A nanobody against ribosomal protein uL29

A lone tyrosine was the only aromatic residue in a largely helical site on bacterial large ribosomal subunit protein uL29.

The target sequence was: MAELKLKEIRRQLREMSDEDLRKEIAANRAALYDMRRQNALHQLKDTAAIRKARRQIARALTILRERELAREREGKK

The starting nanobody was: QVQLVESGGGLVQAGGSLRLSCAASGIDFSGYSMAWYRQDPGKQRALVARIYGRLMPVYDDSVKGRFTISRDNAKNTVHLQMNSLKPEDTAVYYCNAVDYKTFRDYWGQGTQVTVSS

Structure prediction before any mutation:
Amino acid sequence: MAELKLKEIRRQLREMSDEDLRKEIAANRAALYDMRRQNALHQLKDTAAIRKARRQIARALTILRERELAREREGKK
Amino acid sequence: QVQLVESGGGLVQAGGSLRLSCAASGIDFSGYSMAWYRQDPGKQRALVARIYGRLMPVYDDSVKGRFTISRDNAKNTVHLQMNSLKPEDTAVYYCNAVDYKTFRDYWGQGTQVTVSS
């Protein structure tokens, strides 16, 4: 498998704009919907994929939250 | 009109590499999962790789570690880097785009990959 390592995934997410992060979240939510439907039909081969998609959403949301908090600190100055 | 156009296929010796490209017009890739399928003579198309967003690839077991799917949403392109090619990889490869919301899909016309021993 030519899977990206976690270090590289985190680096690429941090390089994304807020808009691109939101697109990445939306794509992973769509992937979750599709995978959960397949799993309910007992057709999902890679059960770890659901966990990977959930973690990707969490990583992207964390970066967005960090940026929101940073903006709040700048605006209080 | 939506069009998907594959390129980069050809003849290569076993152990070699090819890079397939798929360019799209009429859609914005950011709203689609992108995939590569292969078709062997007399068989149905089979998934080789799919990518959700930029960082969520899924691969068939037979190509894991050898093939890499990637996408460039700004250029509306998706690529399949095919390394360590085997004669068993010989097939017509098709680009596929699936709308995240409606599941409507589009297919390219295919590009031939031939791996000689």
């Amino acid at each position: 498998m030519a899977e990206l390592k976690l270090k590289e995934i985190r680096r690429q997410l941090r390089e994304m704009s807020d808009e691109d992060l939101r697109k990445e979240i939306a794509a992973n939510r769509a992937a979750l919907y599709d995978m959960r439907r397949q799993n309910a039909l007992h057709q999902l081969k890679d059960t770890a994929a659901i966990r990977k998609a959930r973690r990707q959403i969490a990583r992207a949301l964390t970066i967005l939250r960090e940026r929101e908090l940073a903006r709040e600190r700048e605006g209080k100055k | 009109q939506v069009q998907l156009v594959e390129s980069g296929g050809g003849l290569v010796q076993a152990g070699g590499s090819l890079r397939l490209s798929c360019a799209a017009s009429g859609i914005d890739f950011s709203g689609y999962s992108m995939a590569w399928y292969r078709q062997d003579p007399g068989k149905q198309r089979a998934l080789v790789a799919r990518i959700y967003g930029r960082l969520m690839p899924v691969y068939d077991d037979s190509v894991k570690g050898r093939f890499t799917i990637s996408r460039d949403n700004a250029k509306n392109t998706v690529h399949l880097q095919m390394n360590s090619l085997k004669p068993e990889d010989t097939a017509v490869y098709y680009c596929n785009a699936v709308d995240y919301k409606t599941f409507r899909d589009y297919w390219g016309q295919g590009t031939q990959v031939t791996v000689s021993s």

All structures and binding outcomes described here were computed, and none was measured. Each mutant was made from the best nanobody so far, called the parent, and compared with it.

R54I replaced a CDR2 arginine that lay against the target's Met16, formed a salt bridge with its Asp20 and made a backbone hydrogen bond to its Glu24. The mutation was predicted to be unfavorable for binding, and the parent stayed. Ile54 kept the Met16 and Glu24 contacts but lost the salt bridge. A short, nonpolar side chain probably suited this acidic patch less well.

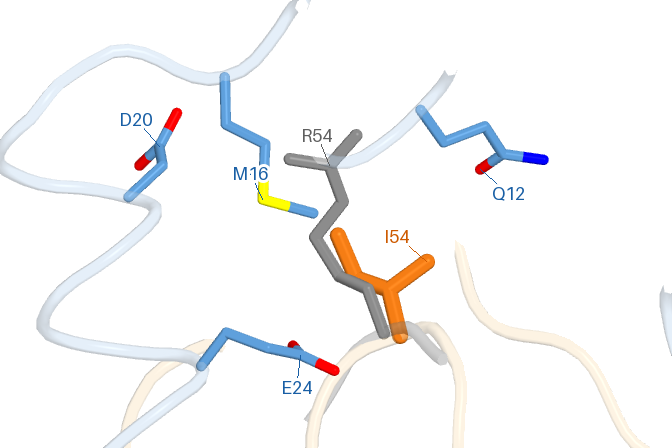
R54I beside target Met16, Asp20 and Glu24, with the old side chain gray, the new one orange and target residues blue. Here and below, any dashes link polar atoms that lie close in one sampled model; some don't hold up in repeat predictions, and the text doesn't count them.

S30E and F103I changed a CDR1 serine that grazed target Lys23 and a CDR3 phenylalanine that rested on target Tyr33. Predicted binding improved, and this mutant became the parent. Glu30 formed a salt bridge with Lys23, despite the like charge of target Asp20 nearby, while Ile103 found no lasting partner. The new ion pair was the likelier source of the gain, though neither mutation was tested alone.

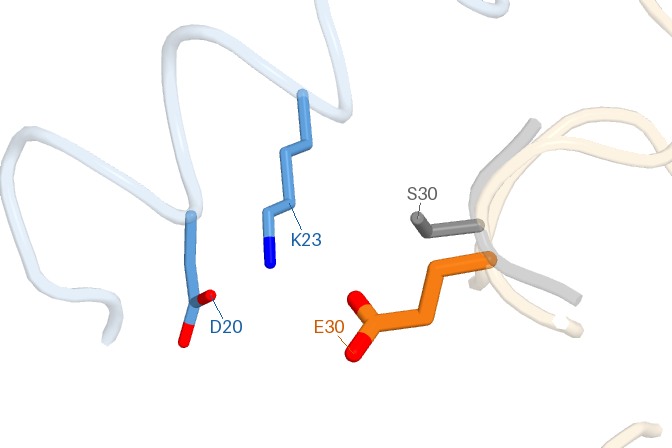
S30E beside target Asp20 and Lys23.

M56F and Y100L altered a CDR2 methionine lying among the target's Asn28, Ala49, Lys52 and Ala53, and a CDR3 tyrosine covering its Ala27 and Ala30. Computed affinity worsened greatly, and the pair was dropped. Phe56 met target Ala31, Met35 and Ala53, while Leu100 kept both of the tyrosine's partners. These contacts did not explain so large a loss.

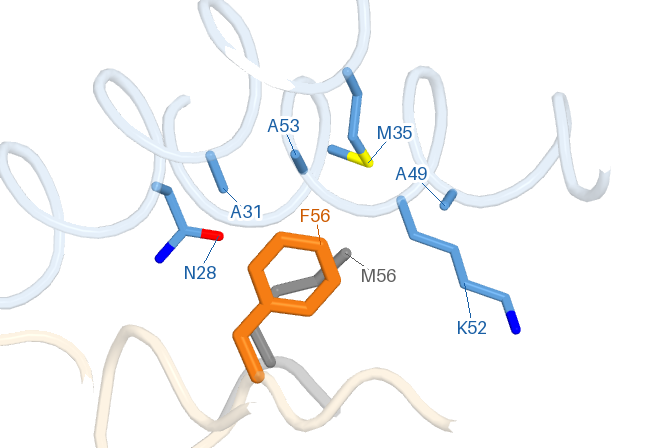
M56F among target Asn28, Ala31, Met35, Ala49, Lys52 and Ala53.

E30S and M56L exchanged the glutamate paired with target Lys23 and the methionine beside target Asn28 and Ala53. Together they were predicted to be highly unfavorable and were not kept. The mutant could not be placed reliably on the target. Loss of the ion pair, leucine's branched shape or both may have been responsible.

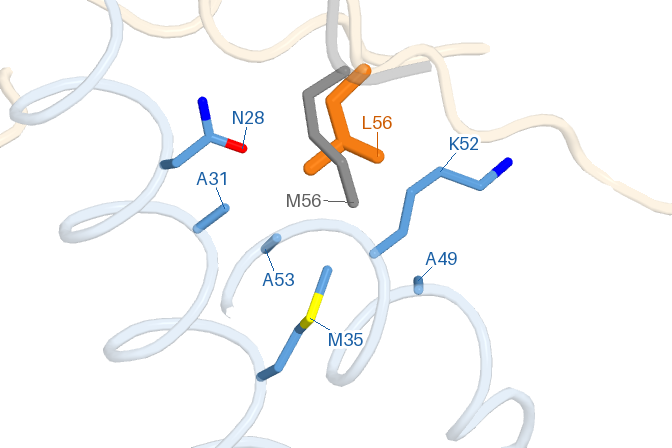
M56L among target Asn28, Ala49, Lys52 and Ala53.

Y100L, now alone, replaced the ring over target Ala27 and Ala30. Modelled binding was severely impaired, and the parent stood. No dependable binding geometry emerged, suggesting that this parent relied on the broad ring to seat CDR3. Y100L could therefore have accounted for the earlier loss alongside M56F.

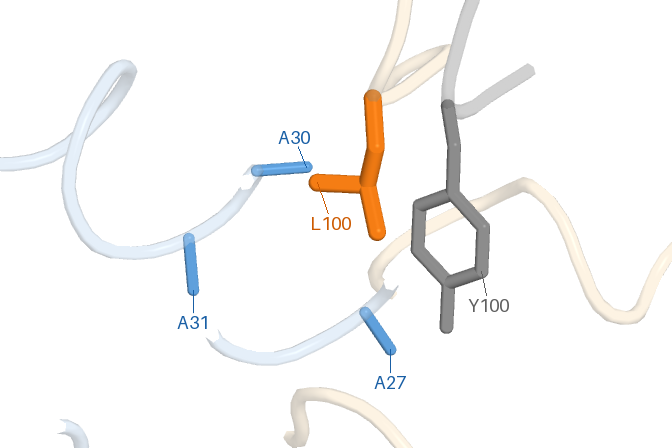
Y100L beside target Ala27, Ala30 and Ala31.

L55N and Y100G changed the same tyrosine and a CDR2 leucine that touched target Gln12, Leu13 and Met16, with backbone hydrogen bonds to target Glu24 and Gln56. Predicted affinity worsened, and neither was retained. The nanobody bound in a different pose, with Asn55 hydrogen-bonded to target Asn28 and Gly100 only skimming that helix. Removing two nonpolar surfaces probably loosened the original arrangement.

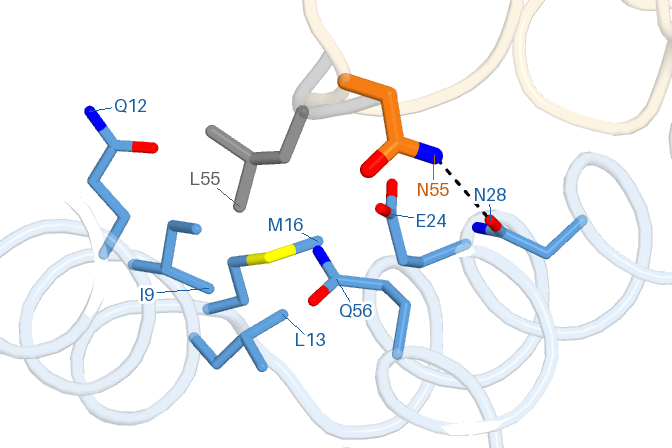
L55N among target Gln12, Leu13, Met16, Glu24, Asn28 and Gln56.

R54G and M56L replaced the arginine paired with target Asp20 and the methionine beside target Asn28 and Ala53. The combination was computed to be strongly unfavorable and was discarded. The model settled on no trustworthy complex. Glycine may have cost both contacts and loop rigidity, but its effect could not be separated from leucine's.

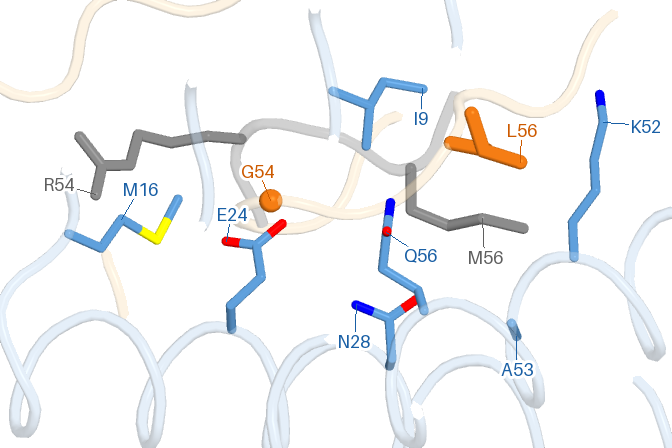
R54G and M56L laid onto the parent's pose, near target Met16, Glu24, Asn28 and Ala53.

Y100L and I103R changed the tyrosine over target Ala27 and Ala30 and an isoleucine with no stable contact. Predicted binding improved, and both mutations passed into a new parent. Leu100 still covered the alanines. Arg103 lay against target Tyr33, formed a salt bridge with target Asp34 and hydrogen-bonded to the backbone of target Ala30. Since Y100L alone had been so damaging, the arginine apparently supplied an anchor that made the ring dispensable.

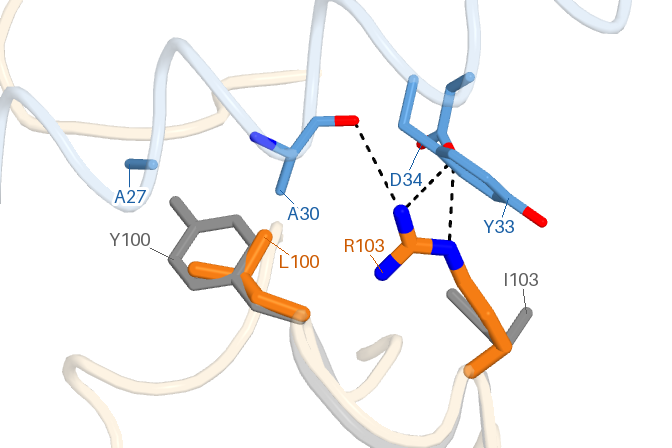
Y100L and I103R beside target Ala27, Ala30, Tyr33 and Asp34.

L55F enlarged the leucine that sat against target Gln12, Leu13 and Met16. Expected affinity fell, so leucine stayed. Phe55 touched more of the target, including its Leu4, but lost the backbone hydrogen bonds to its Glu24 and Gln56. The ring probably pushed the loop out of position.

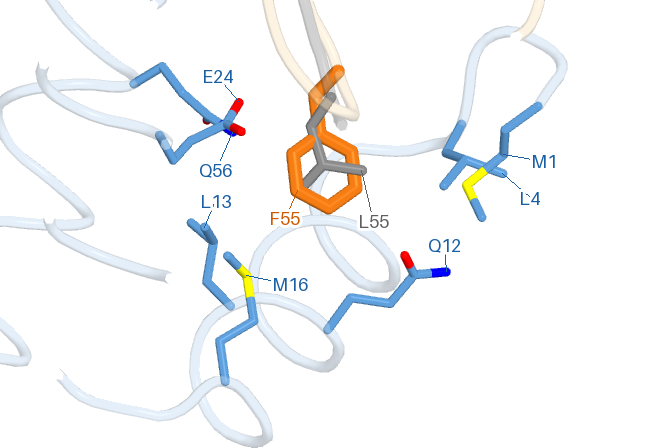
L55F among target Leu4, Gln12, Leu13, Met16, Glu24 and Gln56.

G53S and Y59V, both in CDR2, changed a glycine that brushed target Glu24 and Ala27 and a tyrosine that scarcely reached target Ala2. The pair was predicted to be roughly neutral, and the parent was kept. Ser53 hydrogen-bonded to Glu24, and Val59 made no persistent contact. The binder's Arg54 left target Met16 and Asp20 for a hydrogen bond to target Gln12, so the new bonds may have offset the lost salt bridge.

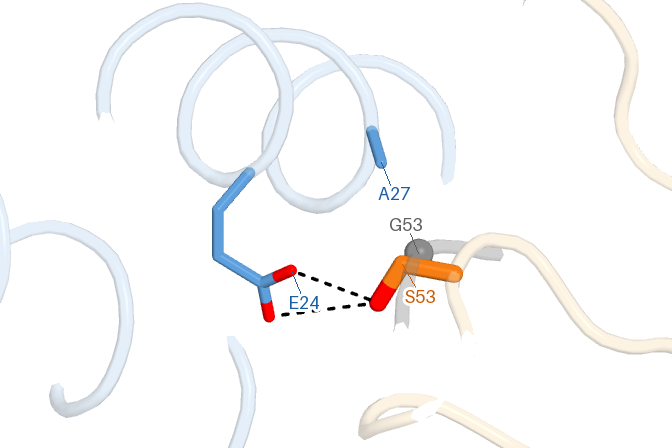
G53S beside target Glu24 and Ala27.

E30D and G53M shortened the glutamate paired with target Lys23 and enlarged the glycine near target Glu24 and Ala27. Computed binding was greatly impaired, and the mutant was set aside. Its position on the target was uncertain. Methionine may have crowded the helix, or aspartate may have fallen short of the lysine.

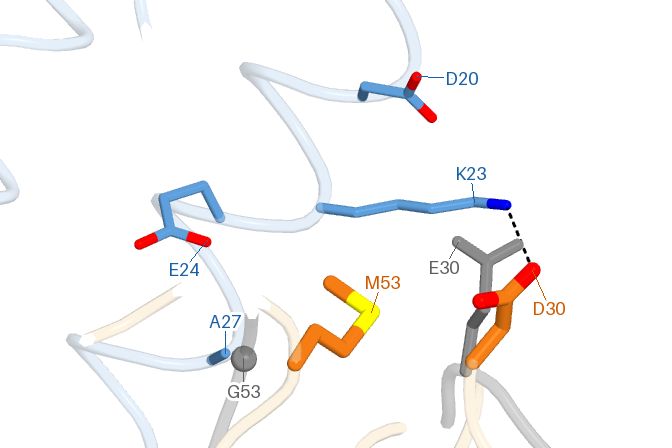
E30D and G53M near target Asp20, Lys23, Glu24 and Ala27.

L55W put an indole where leucine met target Gln12, Leu13 and Met16. Modelled affinity worsened, leaving the parent in place. Trp55 reached target Ile9 but traded the backbone bonds to target Glu24 and Gln56 for one to target Lys52. The binder's Asp28 also took over from Glu30 as the partner of target Lys23. As with phenylalanine, extra bulk seemed to shift the interface.

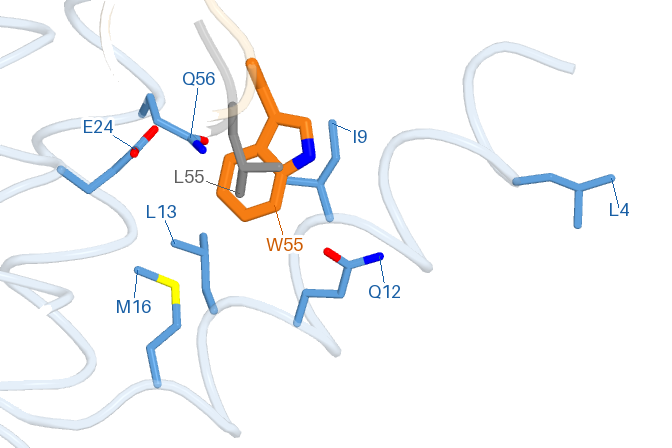
L55W among target Ile9, Gln12, Leu13, Met16, Glu24 and Gln56.

E30Y replaced the glutamate that bridged to target Lys23 close to target Asp20. It was predicted to be unfavorable and was not adopted. Tyr30 leaned on Lys23 and hydrogen-bonded to target Glu24, but these contacts were apparently worth less than the ion pair.

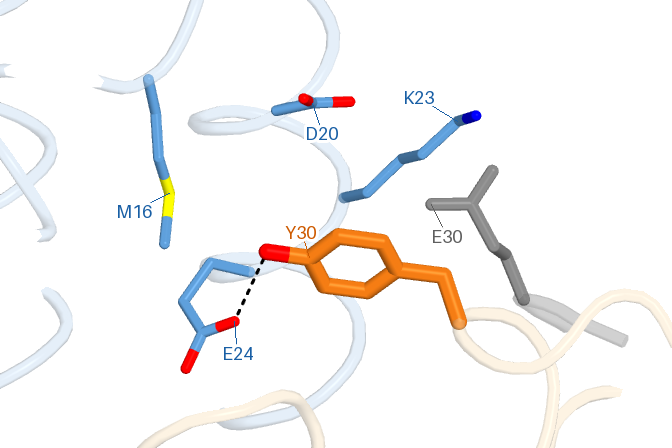
E30Y beside target Asp20, Lys23 and Glu24.

Y52F and R54F altered a CDR2 tyrosine that lay over target Ala27 and Ala31 and hydrogen-bonded to target Asp34, together with the arginine paired with target Asp20. Predicted binding was badly impaired, and both were rejected. No credible pose was found. Phenylalanine could supply neither polar side-chain interaction, although the cost of each loss remained unknown.

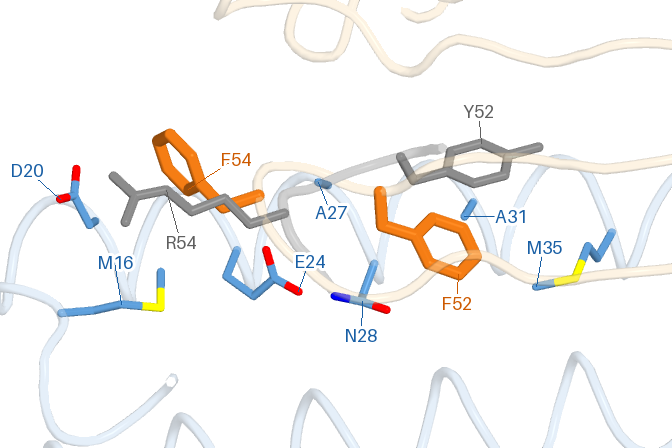
Y52F and R54F near target Met16, Asp20, Glu24, Ala27 and Ala31.

R54S shortened the arginine that spanned target Met16 and Asp20. Computed affinity dropped sharply, and arginine was retained. The complex could not be modelled with confidence. Serine, though polar, presumably lacked the reach and charge for this patch.

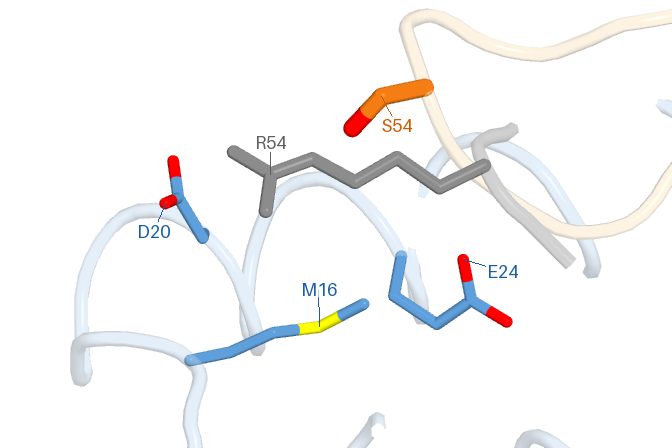
R54S beside target Met16, Asp20 and Glu24.

M56F, this time alone, replaced a methionine that in the current parent touched target Asn28 and Ala53. It was predicted to be favorable and was carried forward. Phe56 kept those partners and added target Ala31, Met35 and Lys52. The ring probably filled the space between two helices more completely, a benefit that Y100L may have masked before Arg103 was present.

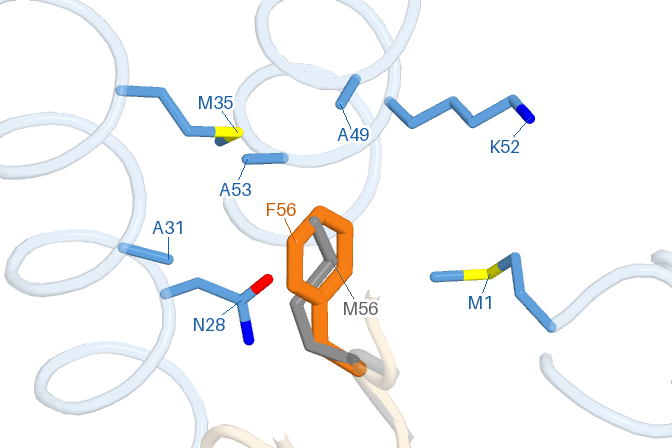
M56F among target Asn28, Ala31, Met35, Lys52 and Ala53.

R54V and L100M changed the arginine on target Met16 and Asp20 and the leucine on target Ala27 and Ala30. Modelled binding was heavily impaired, and the parent remained. Met100 kept the alanine contacts, whereas Val54 held only its backbone bond to target Glu24. Arg103 also lost its bond to the backbone of target Ala30. The single mutants at position 54 made valine the likelier cause, without clearing methionine.

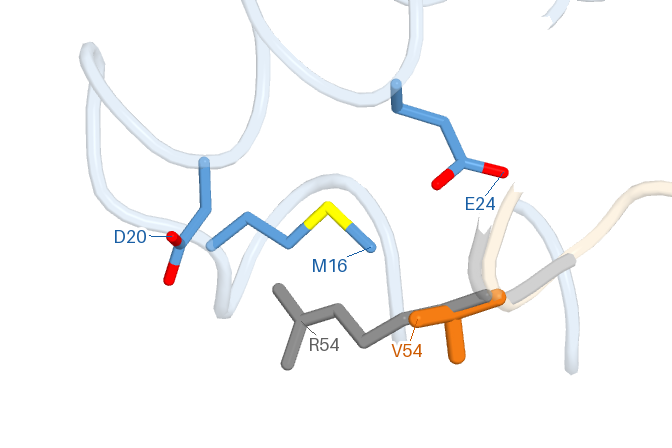
R54V beside target Met16, Asp20 and Glu24.

The best design carried S30E, M56F, Y100L and F103R, and was predicted to bind far better than the starting nanobody, through a confidently modelled interface.

Its sequence was: QVQLVESGGGLVQAGGSLRLSCAASGIDFEGYSMAWYRQDPGKQRALVARIYGRLFPVYDDSVKGRFTISRDNAKNTVHLQMNSLKPEDTAVYYCNAVDLKTRRDYWGQGTQVTVSS

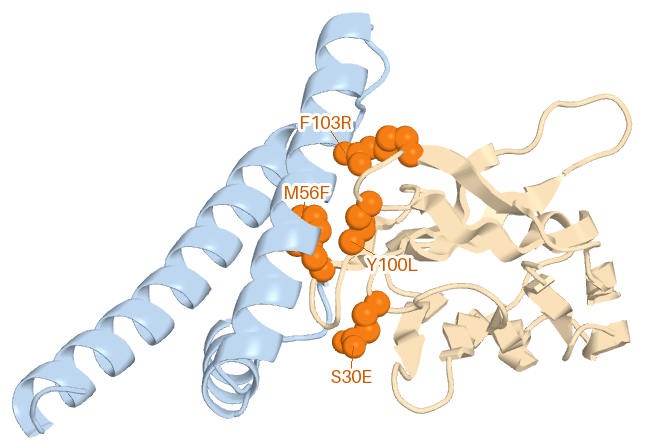
The final complex, with the target pale blue, the binder pale orange and side chains that differ from the start as orange spheres.

Against this target, the predictions favored a nonpolar center flanked by complementary charges. In CDR2 they favored Arg54 reaching target Met16 and Asp20, Leu55 fitting against target Leu13 while preserving its backbone hydrogen bonds, and Phe56 lying between target Met35 and Ala53. Tyr52 covered the alanine-rich helix and bonded to target Asp34, though it was never changed alone. On either side, Glu30 paired with target Lys23, and Arg103 engaged target Tyr33 and Asp34. Position 100 offered the alanines a nonpolar face, with leucine sufficing only alongside Arg103. The framework's Asp60 and Lys64 formed untested salt bridges with target Lys45 and Asp46.

The predictions disfavored uncharged replacements for Arg54, aromatic bulk at position 55, loss of the negative charge at position 30, and shrinking position 100 without another anchor in CDR3. Leucine at 56 and methionine at 53 were suspect, but appeared only in double mutants.